# Mutating an antibody against a cellobiose-specific IIA component

The target is the cellobiose-specific IIA component of the PTS system from Lactobacillaceae.

Target sequence: MDEKQLQKAMNLIAYAGNSRSQSVIAMNLAEEGEIEKARQQLEAAKKELHQAHNIQTAWMSAEMNGENVEKSLLLIHSQDHFMAADIMLTVAEKYINLNQQLKKLEEHD

Starting antibody Fv, numbered sequentially along each chain: VH: EVQLVQSGAEVKKPGSSVKVSCKASGYIFSIYLISWVRQAPGQGLEWMGVILPIYDTTNYAQKFQGRVTITADESTSTAYMELSSLRSEDTAVYYCARLDGLSGTFFAYWGQGTLVTVSS VL: NFMLTQPHSVSESPGKTVTISCTRSSGDGNFIGLQWYQQRPGSAPTTVIYEYYKRPSGVPDRFSGSIDSSSNSASLTISGLKTEDEADYYCQSFEPGIGGMVFGGGTKLTVL

Modelled complex:
């Protein structure tokens, strides 16, 4: 693993971890009734996850073109961060939708 | 229990080099990132670089590129930071710190610090 | 050039609440990871907040973290202020451009 590969792995972990944290912040905003702010925060989480995905896609493309892509424990571990962020994004979206439905019910009292 | 124990204080002359050690215990040394961070007297924290011991792979802050060398000895669970061409501005407390292996951005455990004084 | 800006010092009375800010100098993008460290004189830093809002075991719940995306800033809030909270506080984030860590300049908290 050279320095450039270490930087990419650290970047992947950082983007994915940040996306996961932003999804939790979005759910907290939805609990407070701030539905529009929650969706803005969720869009930020999606953009961060897309950055992590771009790194992953670049590795897949290099391997498909016959390039030697060094596999490492750090690189394999970074996929756990990516998957956790992807799942949390889905949960956060559904959570925001639920809180929006609750707010609509309050409007029909 | 995770522990990082650093070597003792040093007094150095300008133009020389210093090598600080950081002995780790309580975890699997080779698979966790170790960073070095310094703090000049009365100043803030400054990141110097990081090593992943299992691959002996480093990444250095631009300010220190060319002067700093971070190494690791897996057989003794010890990381080292060597700073060359010392100047008086390099007088500082030098810390090793282990990053949390899950996030890569969080300094979970810190060594006690090593004072390096550069004077003539 | 990416920088994290903190006030040089803040002060407040015991029992009151203090807030320490951390602002990104570049207007583009979000924080990537945000941590807060406490450092008492002669000691190594210790973590009081990681990942924006999480507290390590042993850190009192009167320490809390928050973020304000609209002002590109983060905050450490200490309620029920105690004299033992007098220390230097640093924010820290990750910078993908350099593949490394960036610390704020530090804030000296005085408890009067």

All structures and outcomes here are computed predictions, untested by experiment.

## Trial 1: heavy T57Y+S103T

For heavy T57Y+S103T, predicted binding is far lower than for the starting design. In CDR-H2, heavy T57 hydrogen-bonds to the backbone of target M1 and rests against M1, D2 and L6. Heavy S103, in CDR-H3, grazes target I13 and A14. The variant has no reliable pose, and the two effects cannot be separated.

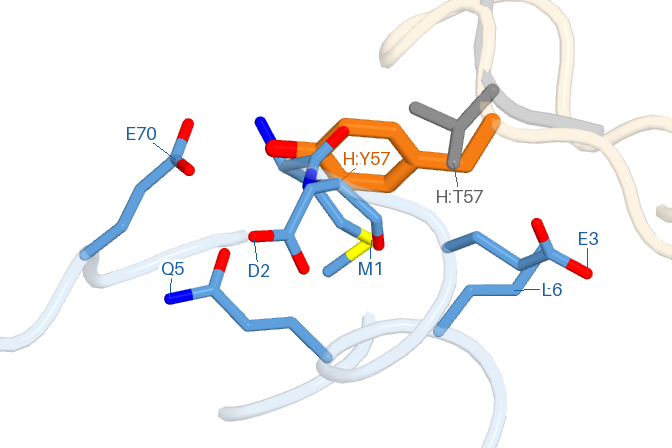
Heavy T57Y laid onto the earlier pose near target M1, D2 and L6, with the old side chain gray, the new one orange and target residues blue. Each close-up shows one of several predicted models, with close polar atoms joined by dashes; the description keeps to bonds found in a majority of the models.

## Trial 2: heavy Y55Q

Owing to heavy Y55Q, the modelled complex weakens. This CDR-H2 tyrosine lies against target M1 and S72 and hydrogen-bonds to the L73 backbone. Glutamine probably cannot match its reach and surface, though the variant's placement is uncertain.

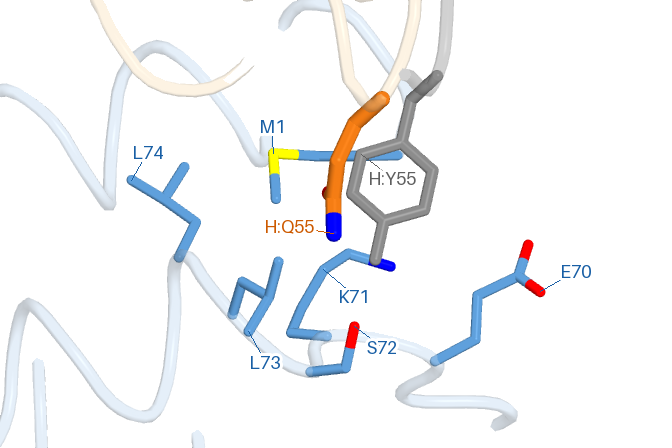
Heavy Y55Q beside target M1, S72 and L73.

## Trial 3: heavy L102E

Heavy L102E leaves the predicted hold tighter, and this design becomes the current lead. The CDR-H3 residue keeps its backbone hydrogen bond to target H81, but trades packing on H81 for packing and a salt bridge with R20. Pairing opposite charges plausibly explains the gain.

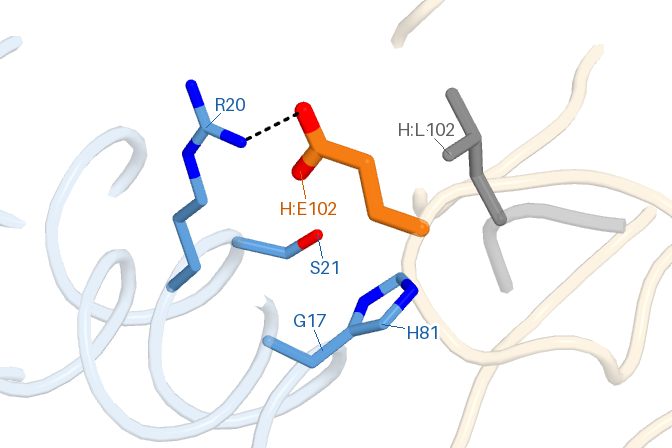
Heavy L102E near target R20 and H81, with the old binder laid onto the new pose.

## Trial 4: heavy S103D + light N30T

For heavy S103D + light N30T, the model expects binding to fall sharply. Heavy S103 now sits against target A14 and G17, while light N30 in CDR-L1 skims target A44 and E48. Burying a charged aspartate may be costly, but no dependable pose confirms this.

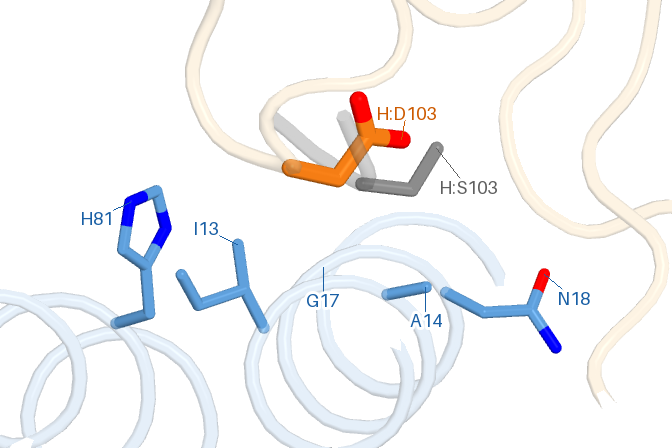
Heavy S103D beside target A14 and G17.

## Trial 5: light F94Q+I98S

For light F94Q+I98S, computed binding is much lower. In CDR-L3, light F94 covers target M10, N11 and A14, and light I98 brushes target Q7. Both mutations remove hydrophobic surface, a possible cause, although the model cannot place the variant confidently.

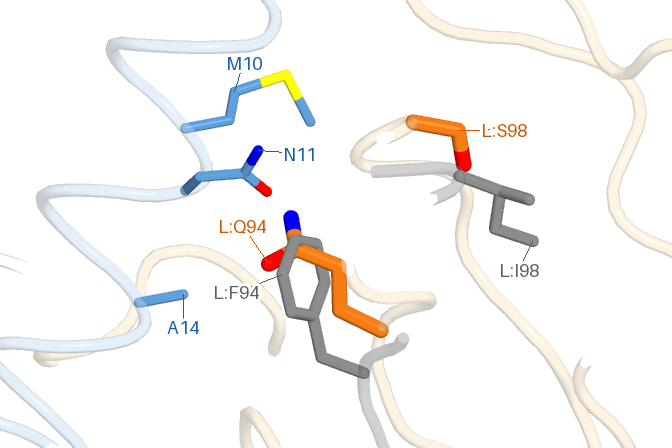
Light F94Q+I98S with target M10, N11 and A14.

## Trial 6: heavy T57Y

Owing to heavy T57Y alone, the predicted complex weakens greatly. Tyrosine still meets target L6 but loses M1 and D2, hydrogen bond included. Heavy L52, N59 and S103 also lose packing, while light N30 gains a hydrogen bond to target E48. The ring seems too bulky for the target's N-terminus.

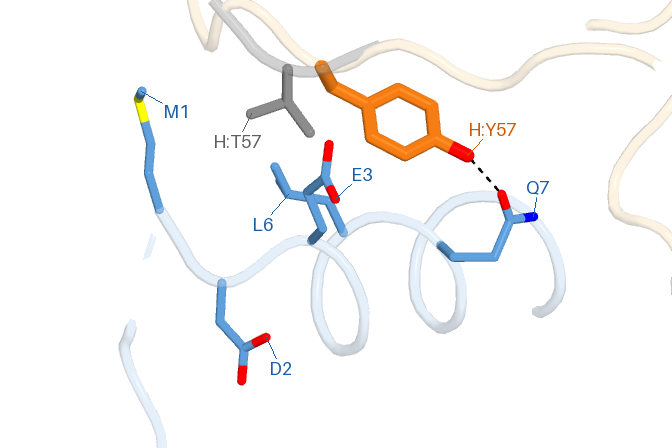
Heavy T57Y beside target M1, D2 and L6.

## Trial 7: heavy N59R + light I98L

Heavy N59R + light I98L leaves the modelled hold about as it was, so neither is kept. In CDR-H2, arginine preserves asparagine's hydrogen bond to target Q7 and adds a salt bridge to E3. Light L98 finds no stable contact, and heavy L33 loses target M10. These changes may cancel out.

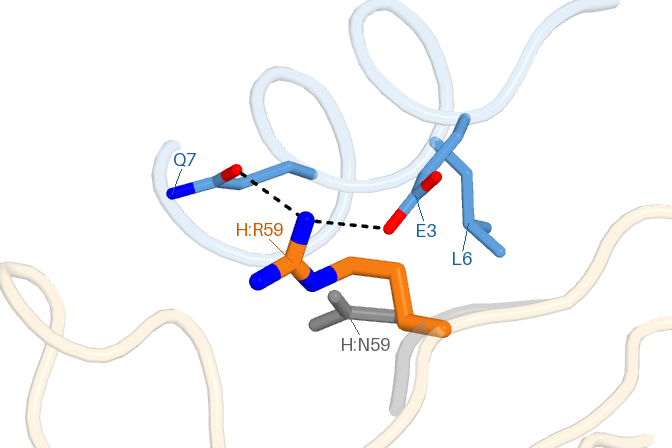
Heavy N59R beside target E3 and Q7.

## Trial 8: heavy G101Q + light G33L

For heavy G101Q + light G33L, the model expects binding to rise, and both join the current lead. Heavy Q101 in CDR-H3 gains a backbone hydrogen bond to target H77. Light L33 in CDR-L1 retains its backbone bond to target N18 and adds packing against G17 and N18. Either side chain may fill space that glycine left empty.

Elsewhere, light E51 forms a salt bridge with target R20 as heavy E102 stops packing there. Heavy V50 loses target M10, and heavy Y55 loses its bond to target L73.

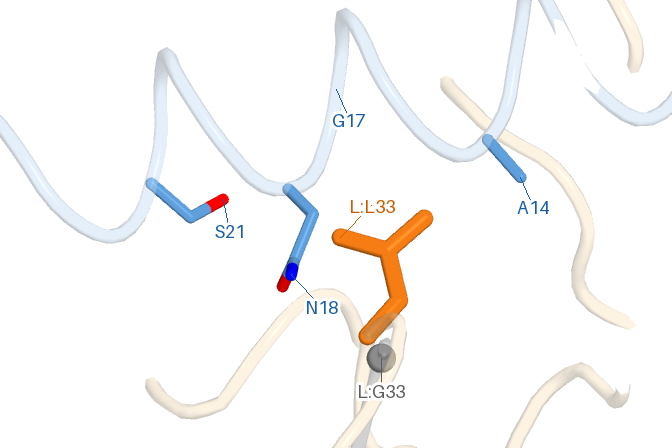
Light G33L beside target G17 and N18.

## Trial 9: light L33F

For light L33F, predicted binding is lower. Phenylalanine keeps leucine's contacts and also reaches target A14, but light Y53 parts from target V24. The larger ring may nudge the neighboring loop away.

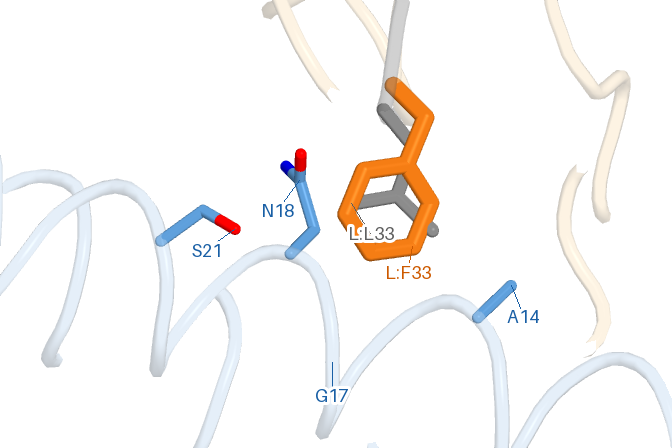
Light L33F beside target A14, G17 and N18.

## Trial 10: light Y52Q+P96N+G99L

Owing to light Y52Q+P96N+G99L, the computed complex weakens severely. Light Y52 in CDR-L2 hydrogen-bonds to target N18 and lies along N18, S21 and I25. In CDR-L3, light P96 meets target Y15, and light G99 grazes target M10 and N11. Lost ring packing or an altered loop could be responsible, but there is no trustworthy pose to inspect.

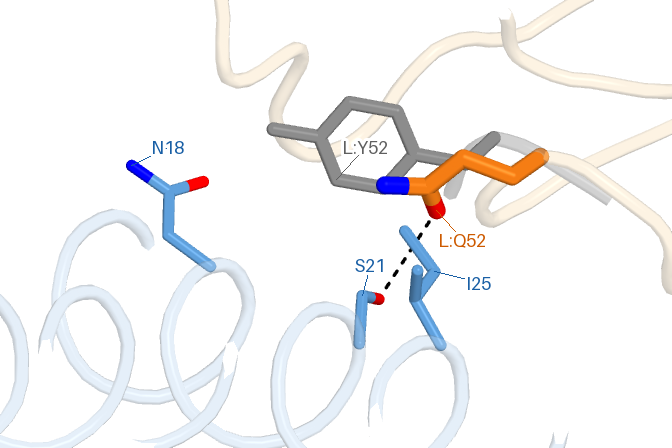
Light Y52Q beside target N18, S21 and I25.

## Trial 11: heavy E102L

The reversion heavy E102L leaves the predicted hold far looser than the current lead's. Here glutamate only skims target H77 and H81, whereas leucine bonds to both through its backbone and leans on H77. These local contacts do not explain the drop. Losses elsewhere may contribute: heavy Q101's bond to target H77, and packing by light I32 and L33 against target Y15 and N18, respectively.

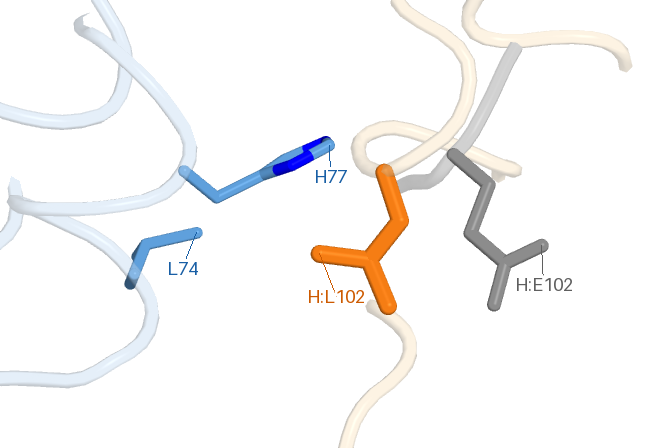
Heavy E102L beside target L74 and H77.

## Trial 12: heavy Q101F + light I32L+L33G

For heavy Q101F + light I32L+L33G, the model expects binding to fall. Heavy F101 adds packing against target H77. Light L32 keeps target Y15 but swaps A14 for N18, and light G33 retains only its backbone bond. Losing the leucine at light 33 is a plausible cause, though it is not isolated.

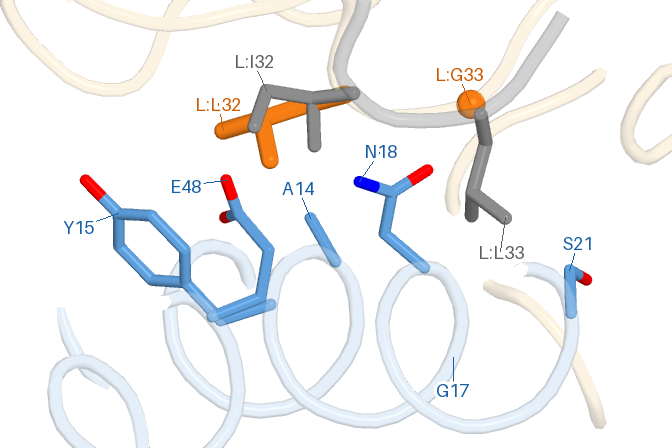
Light I32L+L33G beside target A14, Y15, G17 and N18.

## Trial 13: heavy N59H + light F94M

For heavy N59H + light F94M, modelled binding is lower. Histidine hydrogen-bonds to target E3 as well as Q7, and some contacts appear elsewhere. Methionine, however, keeps only target A14, and losing the ring's cover of M10 and N11 may outweigh those gains.

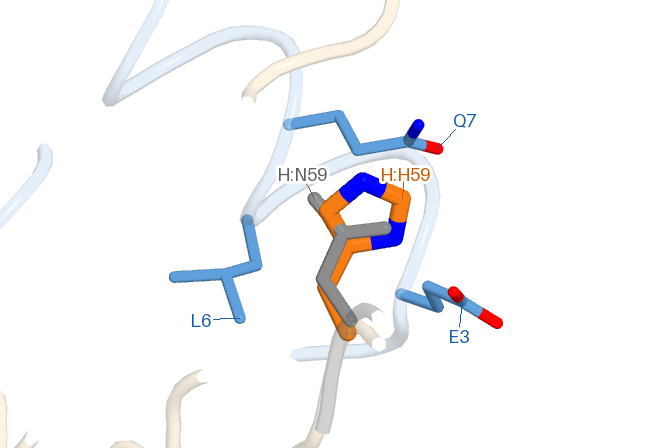
Heavy N59H beside target E3 and Q7.

## Trial 14: light E51S+Y53M+F94Y

Owing to light E51S+Y53M+F94Y, the predicted complex strengthens, and all three enter the current lead. Light Y94 preserves the ring's packing and adds a hydrogen bond to target N11. In CDR-L2, light M53 reaches target I25 as well as V24, while light S51 gives up the salt bridge to target R20.

Heavy Y55 regains its bond to target L73, heavy Q101 meets target L74, and heavy N59 shifts from target Q7 to E3. No single mutation can claim the improvement.

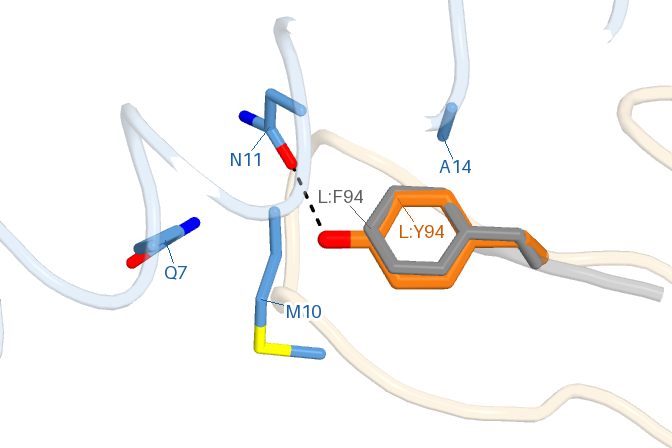
Light F94Y beside target M10, N11 and A14.

## Trial 15: light G99T

Light G99T leaves the computed hold much looser. Glycine lightly touches target Q7, M10 and N11, whereas threonine makes no lasting contact. Heavy Y55, N59 and E102 all lose interactions, suggesting that glycine permits a loop shape that helps seat the whole antibody.

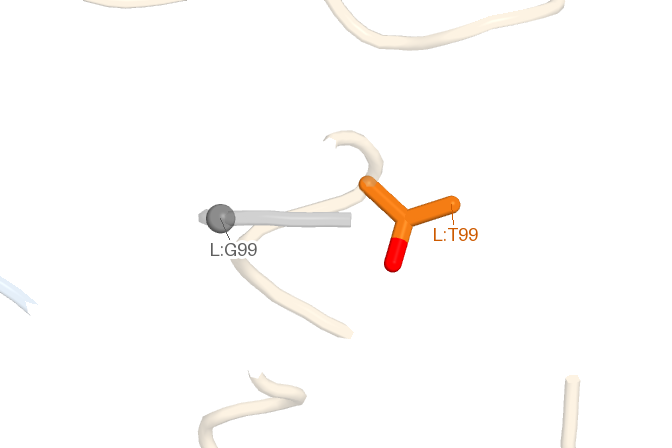
Light G99T, with the old binder laid onto the new pose and no target residue near enough to draw.

## Trial 16: light Y94V

For light Y94V, the model expects binding to fall steeply. The variant has no convincing pose. Short, branched valine probably cannot span target M10, N11 and A14 as tyrosine does, and it has no hydroxyl to offer N11.

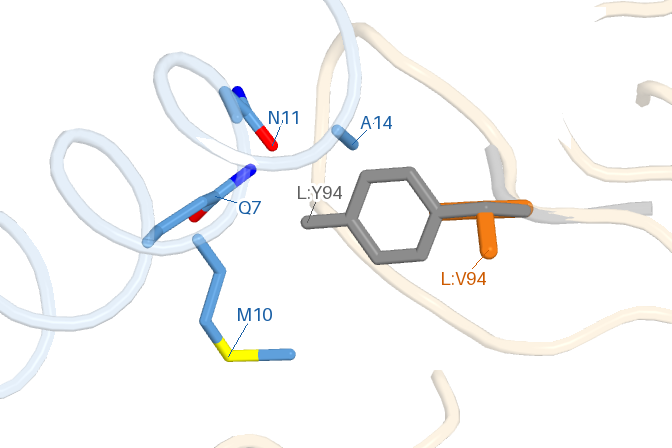
Light Y94V laid onto the earlier pose near target M10, N11 and A14.

## Trial 17: heavy Q101L+E102L+S103G

For heavy Q101L+E102L+S103G, predicted binding is roughly steady, and the current lead stays. Heavy L101 adds target M10 to its I13 and L74 contacts. Heavy L102 keeps the backbone bonds to target H77 and H81 but lacks glutamate's side-chain bond to H77. Heavy 103 remains marginal, and CDR-H2 contacts rearrange. Extra hydrophobic packing may offset the losses, so the cost of heavy E102L appears to depend on its surroundings.

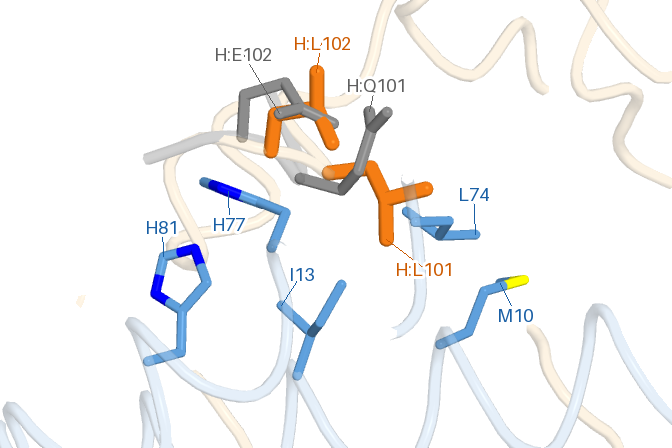
Heavy Q101L+E102L beside target M10, I13, L74, H77 and H81.

## The final design

The best design comes from trial 14 and is predicted to bind far better than the start, with a confidently modelled interface. It carries heavy G101Q+L102E and light G33L+E51S+Y53M+F94Y.

Final sequence: VH: EVQLVQSGAEVKKPGSSVKVSCKASGYIFSIYLISWVRQAPGQGLEWMGVILPIYDTTNYAQKFQGRVTITADESTSTAYMELSSLRSEDTAVYYCARLDQESGTFFAYWGQGTLVTVSS VL: NFMLTQPHSVSESPGKTVTISCTRSSGDGNFILLQWYQQRPGSAPTTVIYSYMKRPSGVPDRFSGSIDSSSNSASLTISGLKTEDEADYYCQSYEPGIGGMVFGGGTKLTVL

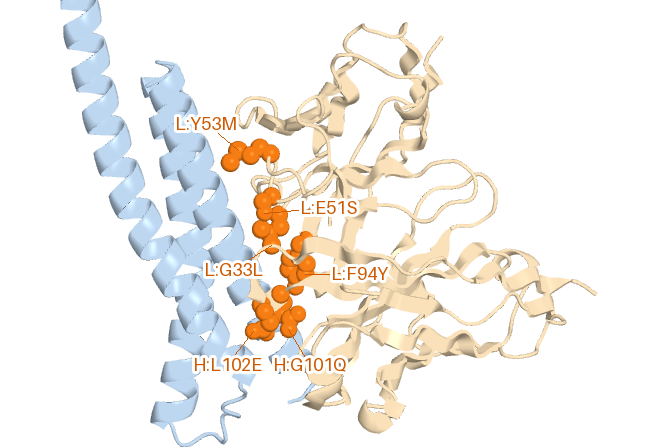
The final complex, with the target pale blue, the binder pale orange and side chains that differ from the start as orange spheres.

## What this target wants

The predictions favor close packing along the target helix from M10 to I25, with hydrogen bonds to N11 and N18. The clearest preference there is an aromatic ring at light 94. At light 33, leucine beats phenylalanine. Light Y52, M53 and P96 also line this helix, though they were only changed in combinations.

Near the target's N-terminus and S72 to L74, the model favors a compact threonine at heavy 57 and tyrosine at heavy 55. CDR-H3 holds target H77 and H81 largely through its backbone. Glutamate beats leucine at heavy 102 in single swaps, although leucine is tolerated in a later design with altered neighbors.

The predictions argue against bulky rings at heavy 57 or light 33, removing the ring at light 94, and threonine in place of light G99. They also favor judging a contact by what happens around it, since a local gain can come with losses across the interface.